# Editing a minibinder against a fungal ubiquitin-like protein

The starting design was a helical minibinder of 78 residues, set against a ubiquitin-like protein from Gloeophyllaceae, or possibly one domain of it. All structures and binding changes described here came from a computational model that assessed predicted interfaces, and none was measured.

Target sequence: MTDDPPSTSASPKKPALQIQLIFQNNVIPFRVRPNTPARKFLDTALNMWHLDRGSVRFVYNGKRVREEDTPEQLGMENGDEVDVLIEQFGGSSS

Starting binder: PSELERLIALGLNASLLSDDEVKEVARRLVDMYENSGSVKNASPEIRERFVNALLMLDVMIDDDPELKRAIREVVDAQ

The binder's fourth helix lay across a target strand and helix. Binder M56, V59 and M60 gathered around target F30, while N52 and L55 met target M48 and N47, and E48 hydrogen-bonded to target H50. Binder S15 and L17 made backbone hydrogen bonds to target R31. Salt bridges joined binder D19, D62 and D63 to target R31, R33 and K13, respectively, and binder K68 sat near target K40.

## S15I/N52Y/D58Y

The first candidate, S15I/N52Y/D58Y, was predicted to bind far worse than the start. It enlarged binder S15 in the first helix and N52 and D58 in the fourth. The model could not place it reliably, and the loss could not be assigned to any one edit.

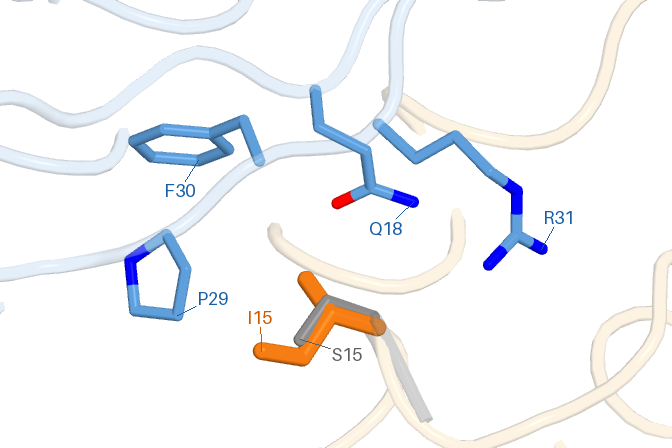
S15I near target Q18, P29, F30 and R31, overlaid on the earlier pose, with the old side chain gray, the new one orange and target residues blue. Here and below, any dashes link polar atoms that lie close in one sampled model; only those that persist from model to model count as bonds in the text.

## D58Y

D58Y alone ranked far lower than the start. The binder's aspartate had made no consistent contact with the target, yet replacing it with an aromatic ring left the pose uncertain. The contacts did not explain why.

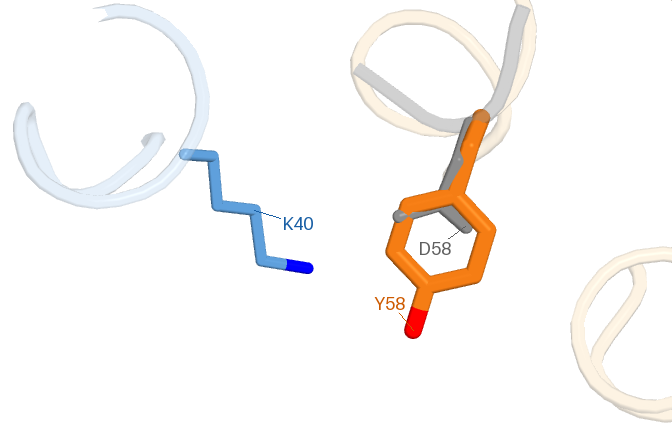
D58Y beside target K40.

## M60L

M60L was computed to be highly unfavorable. Binder M60 had rested against target F30 and R31, and the leucine variant had no dependable pose. Both side chains are hydrophobic, so this site may need the reach and flexibility of unbranched methionine.

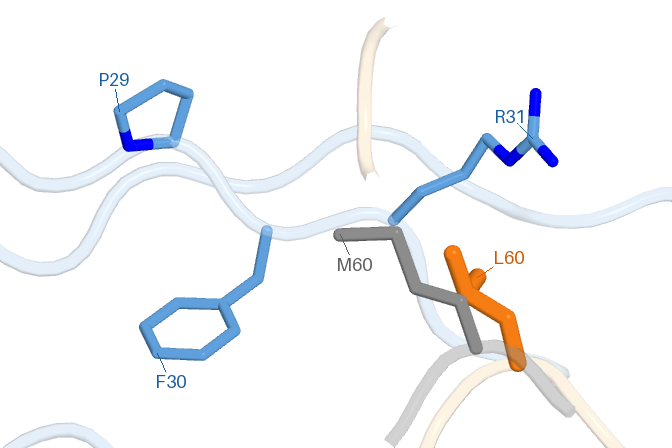
M60L with target P29, F30 and R31.

## D19T/N52K/R72Q

With D19T/N52K/R72Q, predicted binding was much weaker, and no clear pose emerged. The edits removed the binder carboxylate paired with target R31, put a charge where N52 had met target M48, and replaced an arginine with no lasting target contact. Either of the first two could plausibly have hurt.

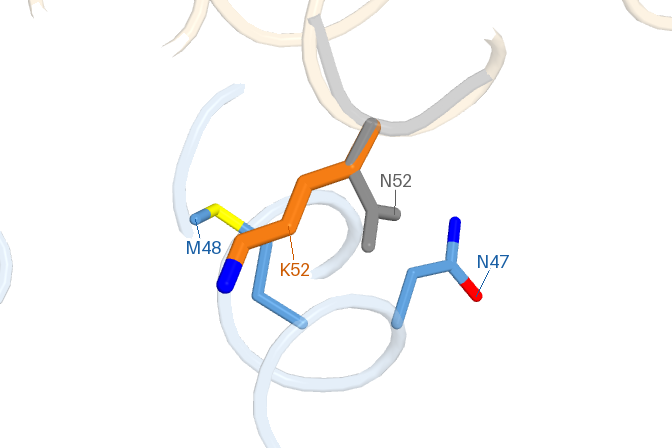
N52K near target N47 and M48, overlaid on the earlier pose.

## N52Y

N52Y on its own was predicted to be severely damaging. Binder N52 had leaned on target M48, but the tyrosine variant could not be positioned with confidence, leaving no contacts to interpret.

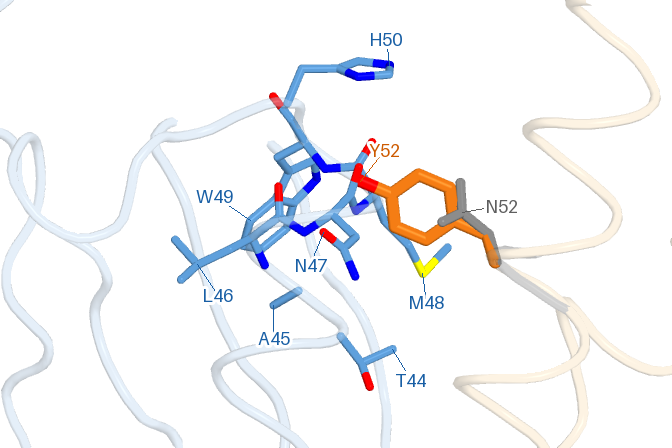
N52Y near target residues T44 through H50, overlaid on the earlier pose.

## E48Q

E48Q ranked lower than the start. Binder E48 had both packed against and hydrogen-bonded to target H50, whereas glutamine only grazed it. The neutral amide was probably a poorer partner for histidine than the carboxylate. A new backbone hydrogen bond from binder S15 to target Q18 did not compensate.

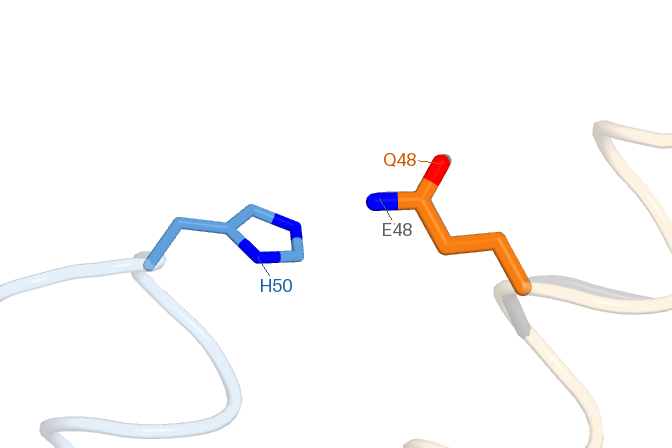
E48Q beside target H50, with the old binder overlaid on the new pose.

## L16M/E48P/D62K

The L16M/E48P/D62K candidate was predicted to bind far worse and lacked a reliable pose. Binder L16 had only brushed target R31, so the other edits were likelier causes. Proline removed the group bonded to target H50 and could have disturbed the fourth helix, while lysine replaced the acid paired with target R33 with a like charge.

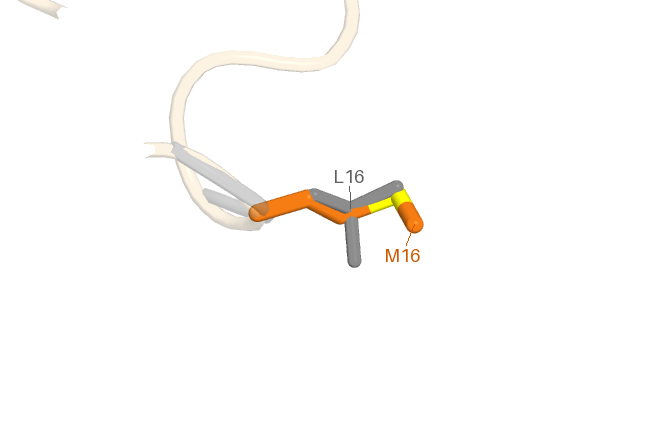
L16M overlaid on the earlier pose, with no target residue near enough to draw.

## S15I

S15I by itself was computed to be favorable and became the running best. Binder S15 had packed against target P29. Isoleucine kept that contact and the backbone hydrogen bond to R31, and extended the packing to target Q18, F30 and R31. Its branched hydrocarbon chain apparently covered strand surface that serine was too small to reach. The first candidate's loss had therefore concealed a useful edit.

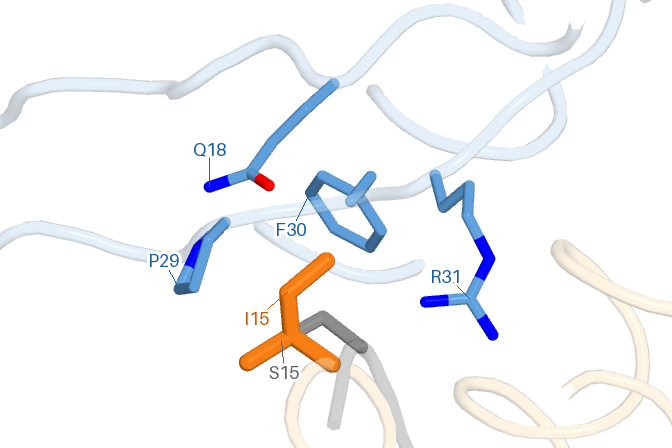
S15I with target Q18, P29, F30 and R31.

## R27K/R49S/D58Y

Adding R27K/R49S/D58Y made predicted binding far weaker than for the running best. Neither binder arginine had held a steady target contact, and D58 had only skimmed target K40. The pose became uncertain, echoing the earlier result for D58Y, although the arginine edits may also have contributed.

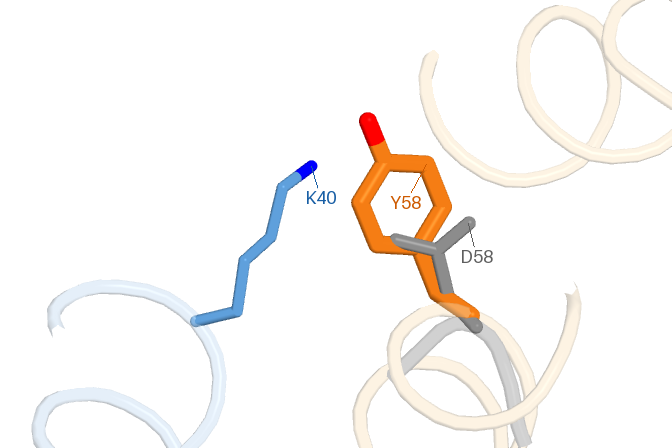
D58Y near target K40, overlaid on the earlier pose.

## K68E

K68E was predicted to be advantageous, and it joined S15I in the running best. In the binder's fifth helix, K68 had placed a positive charge near target K40. Glutamate turned that likely repulsion into a salt bridge. Binder D58 and I61 also gained backbone hydrogen bonds to K40, suggesting that this end of the interface had settled more closely.

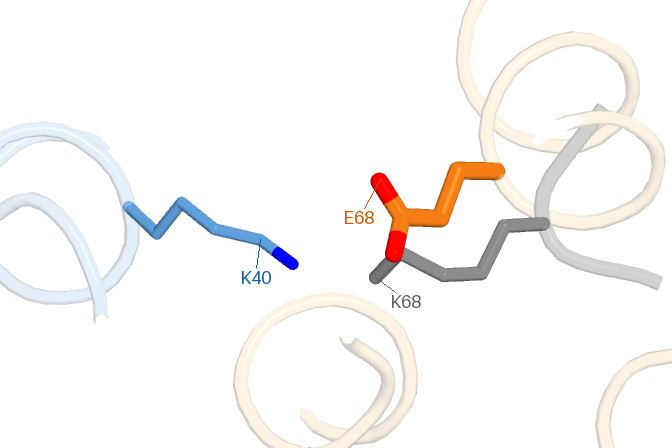
K68E beside target K40.

## L12R/D19E/L55Q

L12R/D19E/L55Q ranked far below the running best. Binder position 12 remained at the fringe of target M48. D19 had bridged to target R31 and R33, but the longer glutamate held only R33. Q55 kept leucine's packing on target T44 and N47 and added a hydrogen bond to N47.

Elsewhere, binder N52 lost its hydrogen bond to target N47, V59 lost contact with T44, and M60 with F30. Loosened central packing and the missing R31 bridge may explain the drop, but no edit was isolated.

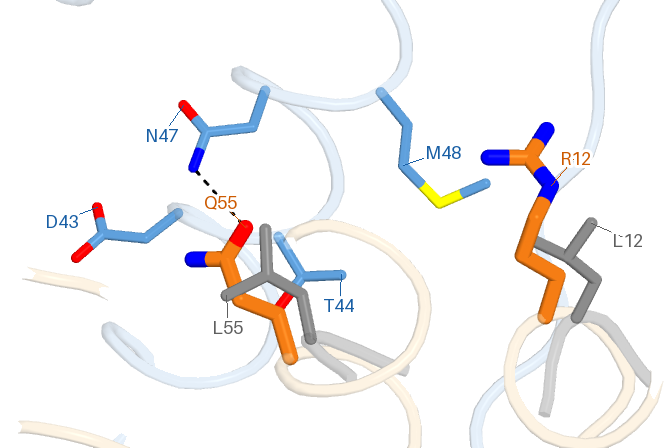
L55Q and L12R with target D43, T44, N47 and M48.

## N52Y with S15I/K68E

N52Y, now added to S15I/K68E, was predicted to bind much worse than that running best. Binder N52 had hydrogen-bonded to target N47 and packed on M48. Tyrosine packed on both and hydrogen-bonded to the N47 backbone and to H50, while binder L55 lost contact with target T44. The new polar contacts may have drawn the helix into a poorer fit, though the contacts alone hardly accounted for so large a loss.

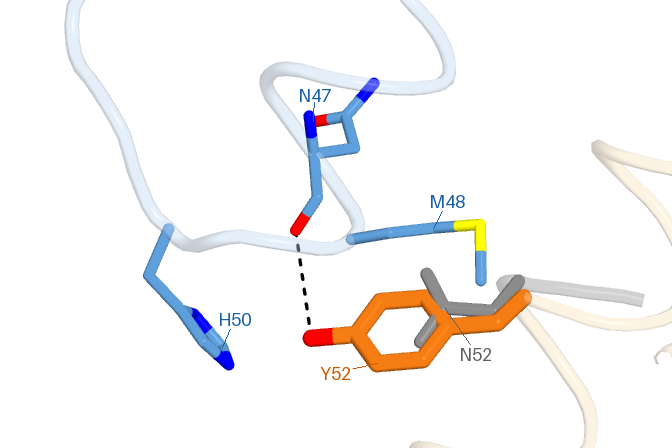
N52Y with target N47, M48 and H50.

## N52W/L55Q/D58Y

N52W/L55Q/D58Y ranked higher than the running best, and all three edits were carried forward. Binder W52 gave up asparagine's hydrogen bond to target N47 and packed against I28, M48 and W49, a hydrophobic group well suited to an indole ring. Q55 lay against target T44 and M48, where leucine had met T44 and N47. Y58 retained the backbone hydrogen bond to target K40 and added packing on it.

Binder M56 also reached target P29, while the E48 hydrogen bond to target H50 and the V59 contact with target K40 disappeared. The gain belonged to the combination. L55Q and D58Y had both appeared in lower-ranked candidates, so their effects may have depended on neighboring edits, or the tryptophan may have outweighed their cost.

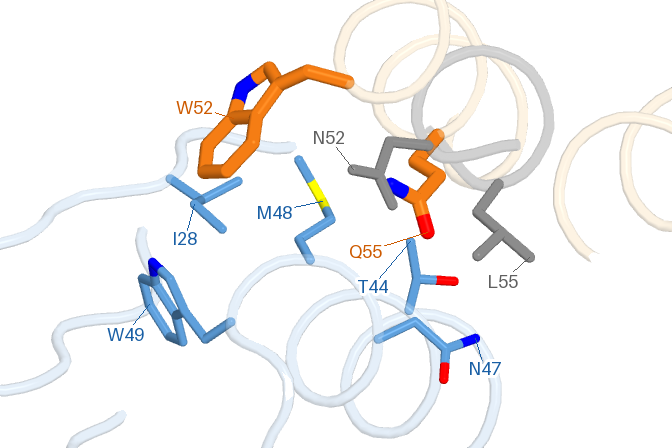
L55Q and N52W with target I28, T44, N47, M48 and W49.

## D62E

D62E was predicted to be tolerated, ranking about level with the running best, and was not kept. In this binder loop, glutamate preserved aspartate's packing and salt bridge with target R33. The charge seemed to matter more than the side chain's length.

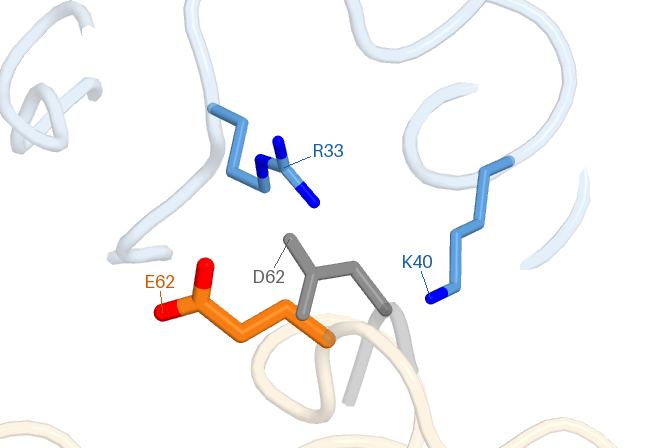
D62E with target R33 and K40.

## A14D/D19Q/W52V

Predicted binding was far weaker for A14D/D19Q/W52V. Binder position 14 stayed marginal, while Q19 lost the salt bridge to target R31. V52 scarcely reached target M48, abandoning tryptophan's contacts with I28 and W49. Binder I15 also lost its packing on target Q18, F30 and R31, although Q55 gained a hydrogen bond to N47. Both the hydrophobic patch and the strand were less well engaged, and either could have contributed.

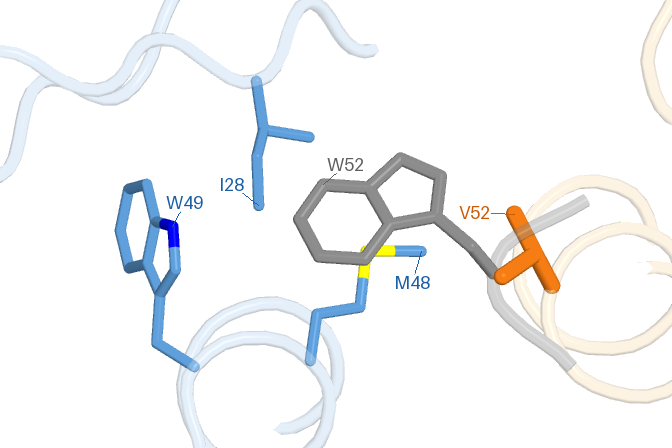
W52V with target I28, M48 and W49.

## L17Y/I61R/D62F

L17Y/I61R/D62F was computed to be strongly unfavorable, with no trustworthy pose. Binder loop residues L17 and I61 had made backbone hydrogen bonds to target R31 and K40. Arginine may have introduced repulsion near K40, and phenylalanine could not reproduce the salt bridge from D62 to target R33. The individual effects remained unresolved.

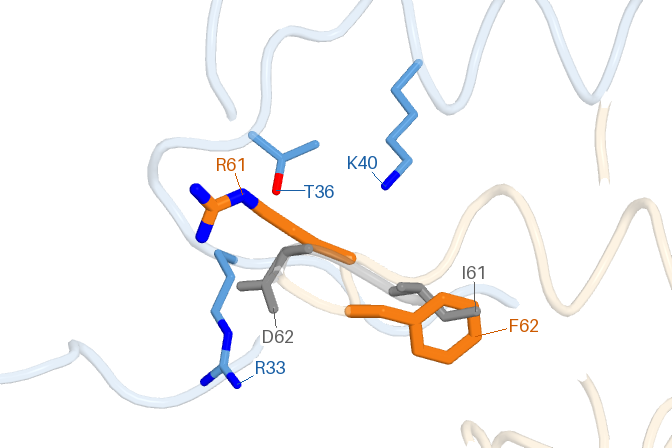
I61R and D62F near target R33, T36 and K40, overlaid on the earlier pose.

## The final design

The best design overall carried S15I/N52W/L55Q/D58Y/K68E. It was predicted to bind far better than the start, and its interface was modelled with confidence.

Final binder: PSELERLIALGLNAILLSDDEVKEVARRLVDMYENSGSVKNASPEIRERFVWALQMLYVMIDDDPELERAIREVVDAQ

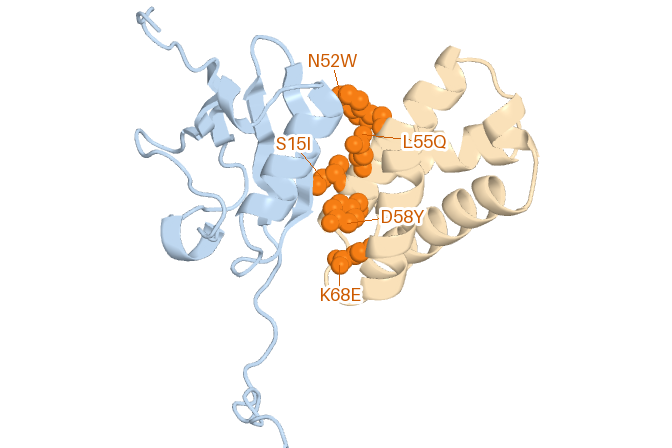
The whole final complex, with the target pale blue, the binder pale orange and side chains that differ from the start as orange spheres.

## What this target wants from a binder

The predictions favored hydrophobic coverage of the target's strand and neighboring helix. Binder I15 packed along the strand, M56, V59 and M60 covered the surface from I28 and F30 to F41 and M48, and W52 reached I28, M48 and W49. Tryptophan at 52, glutamine at 55 and tyrosine at 58 were supported only as a set, in a design already carrying I15 and E68.

Around that center, the predictions favored acids facing the target's basic residues: aspartate at binder position 19 for R31, aspartate or glutamate at 62 for R33, and glutamate at 68 for K40. Backbone hydrogen bonds from binder positions 15 and 17 to R31, and from 58 and 61 to K40, completed the interface.

The clearest things to avoid were tyrosine at 52, leucine at 60 and a positive charge facing target K40. In the starting design, glutamine at 48 and tyrosine alone at 58 were also disfavored. Every candidate that replaced D19 or removed the acid at 62 ranked far lower, though always with other edits present.